Substitutions in a minibinder against a bacterial dehydratase

The target is a 3-hydroxylacyl-ACP dehydratase from Betaproteobacteria: MNIDRNWIAAHIPHQGSMCLLDHVASWDQERLLAIADSHLRLDNPLRAHGRLGAANGIEYAAQAMATHSALLATTQEGMQDMARPSAGFLASVRNTVFHVARLDDIAEALQIEVTCTHSEPNCILYQFAIHGRDSKKLLLNGRATIIIDASLVTNKGANPS

The starting design is a 63-residue minibinder: MEVFRRKLPDGKTAVSIFEEKEEGLLLLAQEVYDKNGNLIRRVDIDAKTPIKPEDVNYIIIQF

Here is the predicted structure of the unmutated complex.
Amino acid sequence: MNIDRNWIAAHIPHQGSMCLLDHVASWDQERLLAIADSHLRLDNPLRAHGRLGAANGIEYAAQAMATHSALLATTQEGMQDMARPSAGFLASVRNTVFHVARLDDIAEALQIEVTCTHSEPNCILYQFAIHGRDSKKLLLNGRATIIIDASLVTNKGANPS
Amino acid sequence: MEVFRRKLPDGKTAVSIFEEKEEGLLLLAQEVYDKNGNLIRRVDIDAKTPIKPEDVNYIIIQF
């Protein structure tokens, strides 16, 4: 199955230039490996002050986690309501280490790896790491907590309350 | 504690919250406010390595 940018854009809420990932290189029930080259684009919407700072790598990781969750949901054959969108959001990121200051001068594709370490109906924990794909240089890593399922979430981030 | 604010092109405001350490500023959290001043997003980051405030845009985290 070819999980390309068109598939990702159709299954996560990020549109146009905010869809930062290029494709999924591999995935399974616990892990997803995504590839991106958007950090090199001058029109990347996350650029500020002429650069793409390394903290923006957290958004790359978040999109990879969203893609992984979408793949798990779409491949579960017993679910009849596959149209129920995940209204998840990133609640926290822990133990974040930035090994570089910026991403826009990494002259190779990015490799974004996310690993599900714990999963409950409304809460998923991931570890993430981003490397230069060819050099294997570690750029940033951390742990993330995702709140999922709008019926169980109070819509604090998506609701005016 | 150090707080840095950036006005975004769409009228929102990104607020980066740092803790001052000898080795630099550690990013603790980022918040985004709408044009009316309402908090619409907060992410705790608790970074372990320093970065400069100019290397942080607002983080668009939507799942």

The site combines the target's strand around L90 to R94, a helix carrying A55, I58 and A66, and loops that include H14, L46 to R51, and N95 to F98. The binder lays its fourth strand beside the target's strand and continues across the site as a long C-terminal loop. All structures and outcomes here are computed, and none is measured in an experiment. Every substitution is in the binder, and each mutant is compared with the parent sequence, meaning the best design up to that point.

1. Binder Y58 grazes target L46 and N56, I60 rests on target M18, and the backbone of Q62 hydrogen-bonds to target H14. What do Y58P, I60H and Q62S do together?

Prediction: The mutant ranks higher and becomes the parent sequence. P58 sits on target A48, H60 meets target L46, and S62 hydrogen-bonds to target H14 and E59. The pose shifts, bringing binder R6 against target P45 and L46, while binder D55 loses its salt bridge to target R51. Proline may stiffen the loop and serine may anchor it, but their effects cannot be separated.

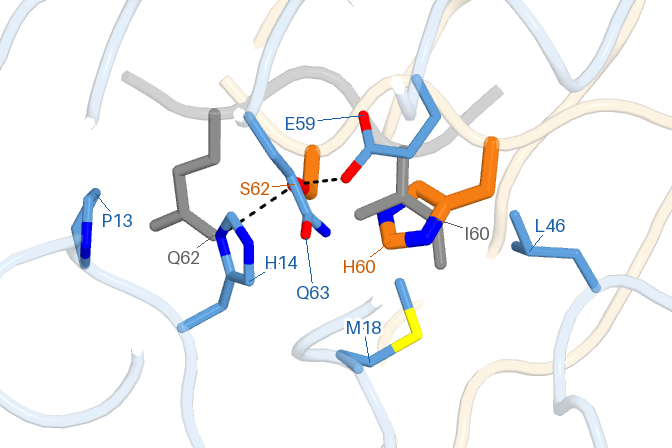
Q62S and I60H near target H14, M18, L46 and E59, with old side chains gray, new ones orange and target residues blue. Only one of the repeated predictions is pictured each time, with dashes for its possible hydrogen bonds; the description keeps to bonds found in a majority of the models.

2. Binder T49 touches target V97 and hydrogen-bonds to the backbone of target F98, while P53 only brushes target R51. How does T49I with P53R fare?

Prediction: This is expected to be a much weaker binder. I49 still touches V97 but has no hydroxyl for the hydrogen bond, and R53 adds no real contact. The missing bond, a looser loop or a positive charge near target R51 could each contribute.

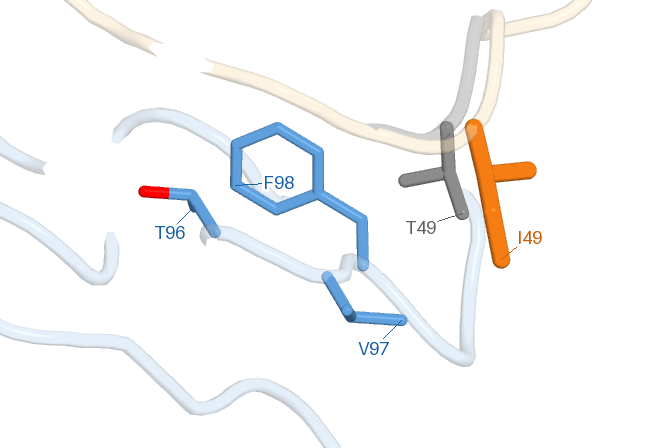
T49I beside target T96, V97 and F98.

3. Binder I45 lies against target I58 and V93, A47 skims target T96 and F98, and F63 nestles among target residues including H14, A62 and A66. What follows from I45S, A47T and F63R?

Prediction: The mutant ranks far lower, and the complex cannot be modelled with confidence. Replacing two hydrophobic contact residues with polar ones is a plausible cause, though there are no reliable new contacts to check.

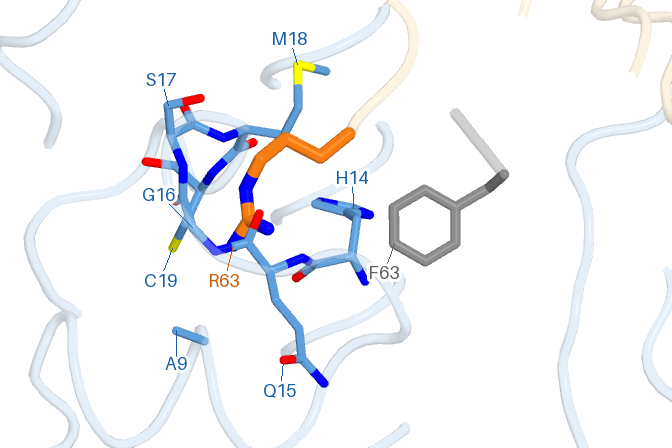
F63R, laid onto the parent's pose, near target H14, Q15 and M18.

4. Binder L39 has no lasting target contact, while F63 fills its pocket and pairs its backbone with target L90. What is the effect of L39V and F63Y?

Prediction: The pair is expected to enhance affinity, and both substitutions carry forward. Y63 keeps the backbone pairing and now also reaches target M65, G88, F89 and I146. Its ring seems to seat well in this largely nonpolar pocket. V39 stays off the interface, although an indirect effect is possible.

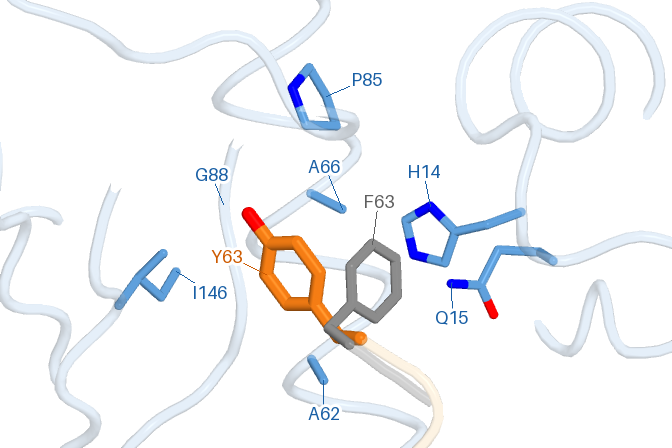
F63Y among target H14, A62, A66, G88 and I146.

5. Binder R6, on the first strand, leans on target L46 and hydrogen-bonds to the backbone of target P45, L46 and R47. What does R6G do?

Prediction: It gives a poorer predicted binder. Glycine makes no stable contact, and the bonds from binder D55, V56 and N57 to the target rearrange. Arginine's long, donor-rich side chain probably suits the backbone carbonyls of this target loop, and glycine may also loosen the binder's strand.

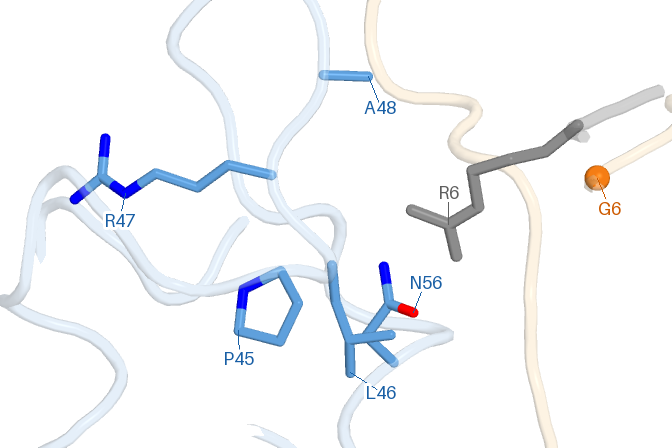
R6G beside target P45, L46 and R47.

6. Binder D44 pairs its backbone with target A91 and V93, H60 lightly touches target M18, L46, N56 and E59, and Y63 occupies the pocket by target A66. How do D44S, H60P and Y63F change things?

Prediction: The mutant ranks far worse. S44 retains the strand pairing and P60 only grazes E59, while F63 loses target H14, A62 and F89 and the backbone bond to target L90. Binder residues 54 to 56 lose their backbone bonds to target R51. Proline may distort the loop and phenylalanine may seat less well, but neither is tested alone.

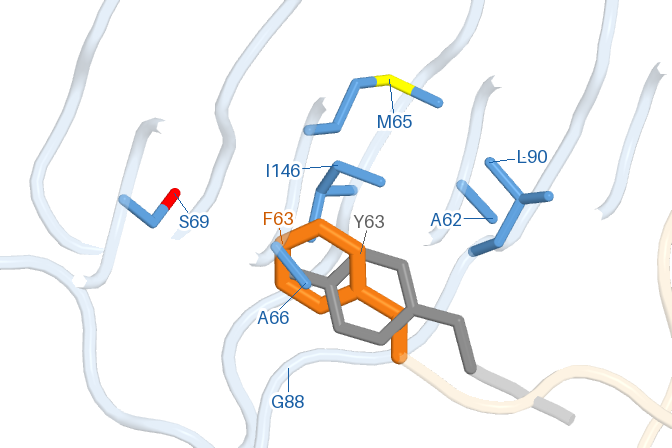
Y63F among target M65, A66, G88 and I146.

7. Binder D55 touches target A101 and bonds through its backbone to target R51, while Y63 contacts target A62, M65, A66 and I146, among others. What comes of D55N with Y63R?

Prediction: The substitutions are expected to reduce affinity. N55 keeps the same contacts. R63 holds on to target L90 through its backbone but trades the nonpolar packing for hydrogen bonds to the backbone of target P85, S86 and G88. These probably fail to replace an aromatic ring in the pocket.

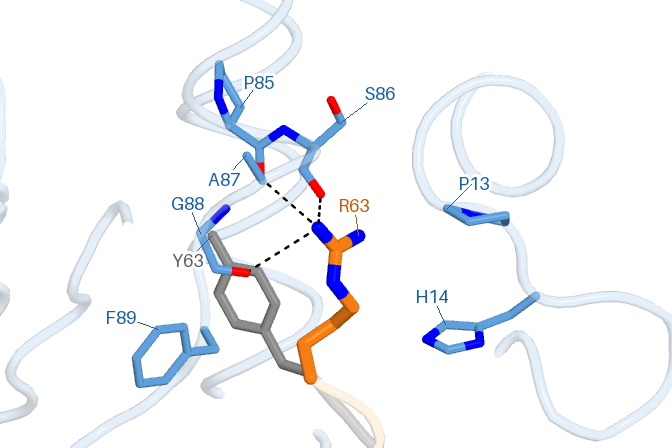
Y63R near target P85, S86 and G88.

8. Binder I45 presses on target I58 and V93. What happens with I45V?

Prediction: The mutant ranks about level with the parent sequence, which is retained. Valine, one carbon shorter, only skims target I58, V93 and T96. A smaller hydrophobic side chain that favors strands appears to be tolerated.

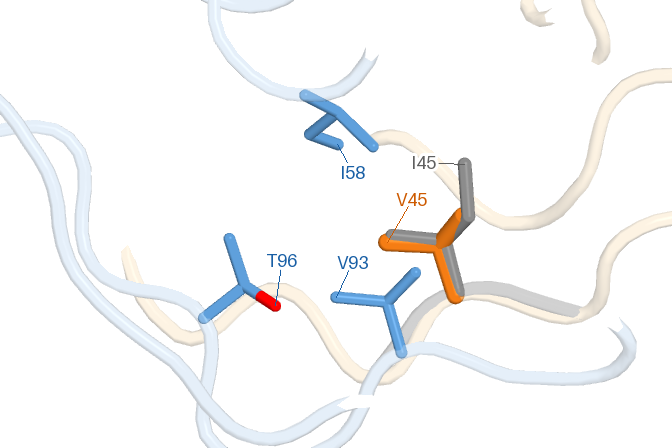
I45V facing target I58, V93 and T96.

9. Binder D55 contacts target R51 and A101, and N57 touches target R51 and G53 while hydrogen-bonding to the backbone of target A48 and G53. How does D55N with N57M compare?

Prediction: It is a far poorer predicted binder. M57 lies against target A48 and H49 without those hydrogen bonds, N55 lets go of R51, and binder D46 loses contacts with target V93 and R94. Asparagine's amide may pin the loop in a way that methionine cannot.

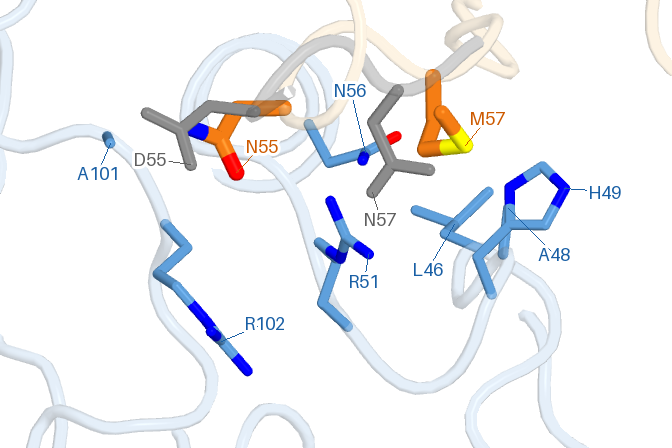
N57M and D55N near target A48, H49, R51 and A101.

10. Binder F4 has no persistent target contact, and D55 meets target R51 and A101. What do F4Y and D55N yield?

Prediction: The mutant ranks better and takes over as the parent sequence. Y4 makes no stable contact either, and N55 keeps only A101, so the contacts do not explain the gain. D55N's presence here suggests that the other substitutions drove the losses in mutants 7 and 9.

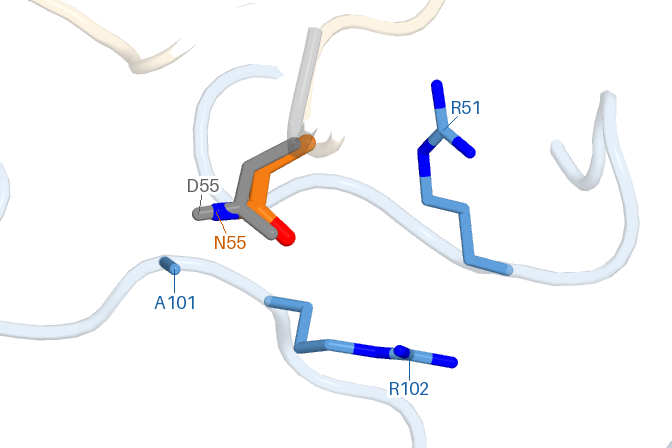
D55N near target R51, A101 and R102.

11. Binder P58 rests on target A48, and H60 brushes target M18, L46, N56 and E59. What is the result of P58S and H60R?

Prediction: The mutant is expected to be a much weaker binder. S58 leaves A48 and only grazes N56, while R60 settles on M18. Farther away, binder D46 loses contacts with target V93, R94 and N95. Without proline the loop may be less well ordered, though the bulky arginine could also be responsible.

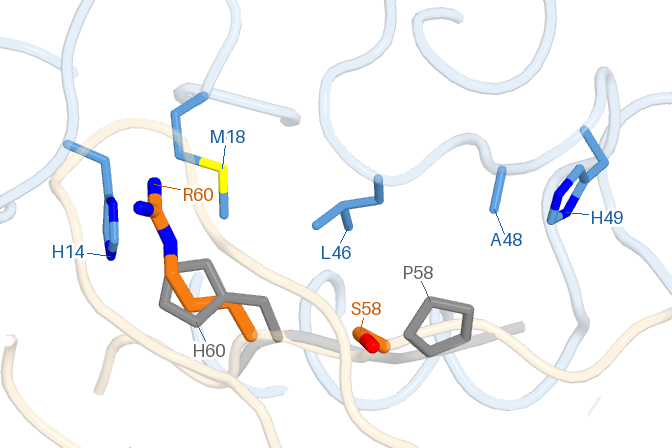
P58S and H60R near target M18, L46 and A48.

12. Binder A47 lies just within reach of target T96 and F98, and N57 hydrogen-bonds to the backbone of target A48 and G53. What about A47R with N57T?

Prediction: The mutant ranks much lower, with no dependable binding pose. Arginine may be too large for position 47, and threonine may not reproduce asparagine's bonds, but no reliable contacts are available to tell.

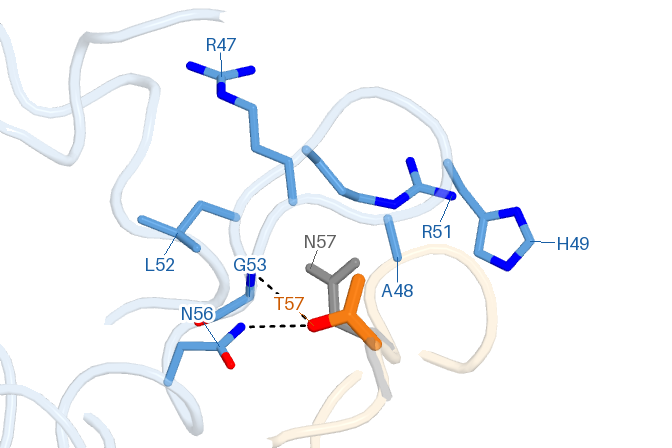
N57T near target A48, R51 and G53.

13. Binder R42 only skims target L90, A91 and N159, and the backbone of E54 bonds to target R51. How do R42L and E54D fare?

Prediction: They are expected to reduce affinity sharply. L42 still skims L90 and A91, and D54 keeps the backbone bond, so local contacts explain little. Elsewhere binder V43, T49 and N57 lose contacts with target S92, F98 and A48, respectively, which suggests an indirect disturbance.

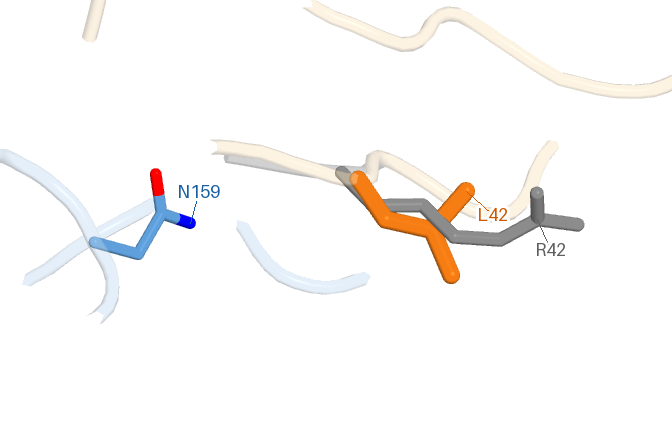
R42L near target N159.

14. Binder D44 pairs with the backbone of target A91 and V93, and N57 bonds to that of target A48 and G53. What do D44P and N57D do?

Prediction: The mutant ranks lower. P44 touches target S92 and keeps the V93 pairing but, having no backbone NH, loses A91. D57 swaps its bonds to the target backbone for a hydrogen bond to target H49 and a salt bridge with target R51. These apparently do not make up for what is lost.

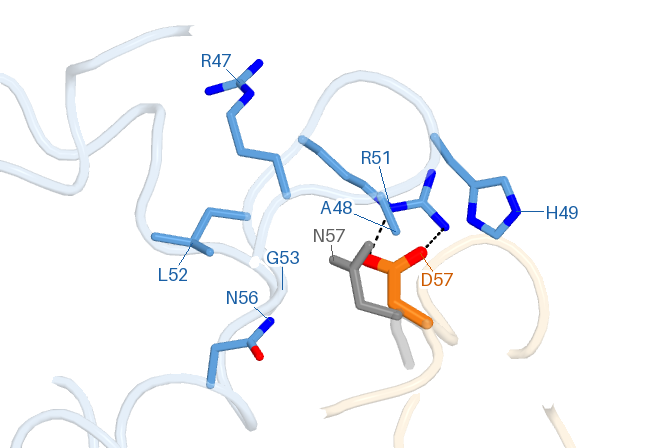
N57D near target A48, H49 and R51.

15. Binder R6 grips target P45 to R47, I40 has no regular target contact, and D44 pairs with target A91 and V93. What happens with R6G, I40V and D44S?

Prediction: This is a much poorer predicted binder. G6 loses the grip, V40 stays off the target, and S44 keeps the pairing. The drop exceeds that for R6G alone, so I40V or D44S probably adds a cost that their own contacts do not reveal.

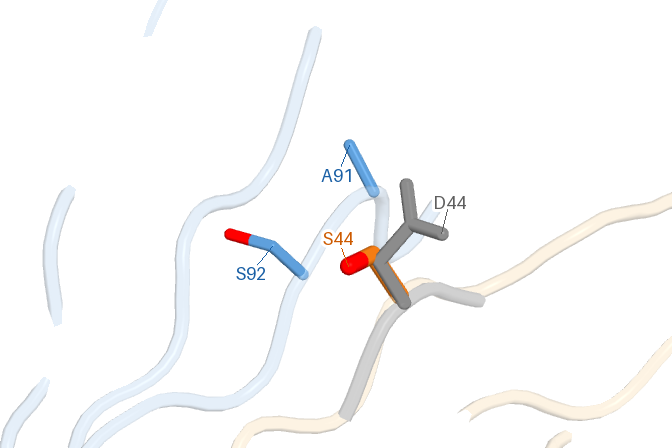
D44S beside target A91 and S92.

16. Binder S62 touches target H14 and hydrogen-bonds to target E59 through both its side chain and its backbone. What is the effect of S62D?

Prediction: The mutant ranks worse. D62 bonds to H14 and E59 through its backbone only. Serine's hydroxyl can donate a hydrogen bond to glutamate, whereas aspartate brings a like charge, which probably explains the loss.

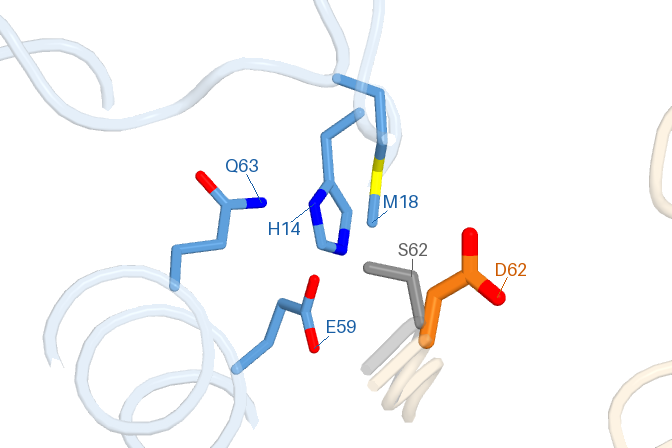
S62D near target H14 and E59.

17. Binder I51 lies against target F98. What does I51Q do?

Prediction: The mutant is expected to be a stronger binder and becomes the parent sequence. Q51 still rests on F98. Binder Y4 now reaches target H49, the backbone of P53 bonds to target R51, and N55 meets target R102, although N57 gives up some contacts. Glutamine may preserve the packing while letting the loop settle more favorably.

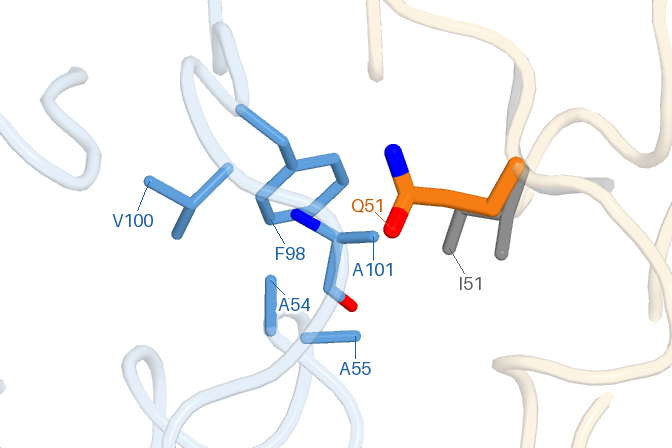
I51Q near target A55, F98 and V100.

18. Binder E54 bonds through its backbone to target R51, N55 touches target A101 and R102, and I61 covers target I58 and L90. What follows from E54M, N55T and I61N?

Prediction: The mutant ranks far lower, and its pose shifts. M54 only brushes R51, and neither T55 nor N61 keeps a stable contact. Asparagine is probably a poor match for the hydrophobic patch under position 61, but the changes at 54 and 55 may matter too.

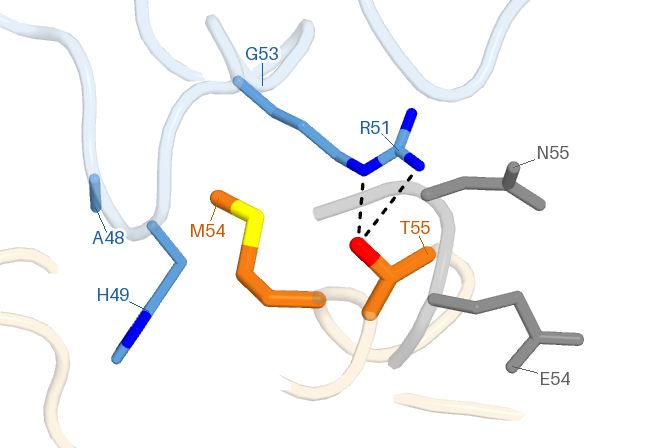
N55T and E54M near target A48, H49 and R51, with the old binder laid onto the new pose.

The best design overall is mutant 17, which carries F4Y, L39V, I51Q, D55N, Y58P, I60H, Q62S and F63Y. It ranks far higher than the starting design, and its interface is predicted with confidence.

Its sequence is: MEVYRRKLPDGKTAVSIFEEKEEGLLLLAQEVYDKNGNVIRRVDIDAKTPQKPENVNPIHISY

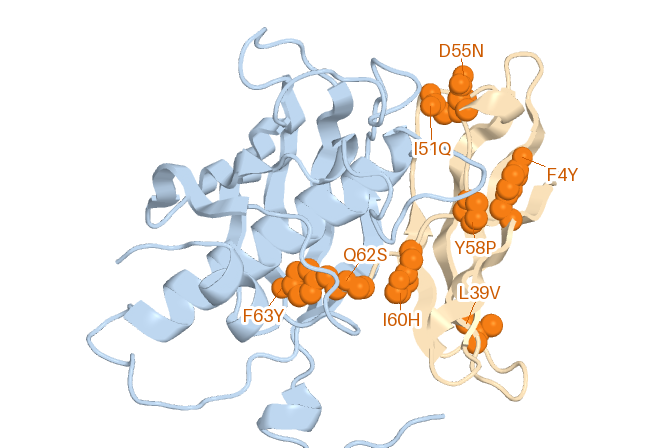
The whole final complex, with the target pale blue, the binder pale orange and side chains that differ from the start as orange spheres.

For this target, the predictions favor a binder that pairs its backbone with the target from A91 to T96, through D44, D46 and K48, and covers the nearby nonpolar surface. That means hydrophobic side chains at binder positions 43, 45 and 61, facing target I58, L90 and V93, with valine an acceptable alternative at 45. Position 63 favors an aromatic ring, preferably tyrosine, in the pocket formed by target A62, M65, A66 and I146.

Along the target's loops, the predictions favor side chains that bond to the target's backbone: binder R6 for target P45 and L46, T49 for target F98, and N57 for target L46, R51 and G53. Binder P58 fits against target A48, glutamine is preferred to isoleucine at 51 beside target F98, and serine at 62 suits target E59.

The clearest things to avoid are glycine at binder position 6 and aspartate at 62. Arginine at 63, proline at 44, isoleucine at 49, asparagine at 61, larger residues at 47 and replacements for N57 or P58 also look unfavorable, though each appears only alongside other substitutions.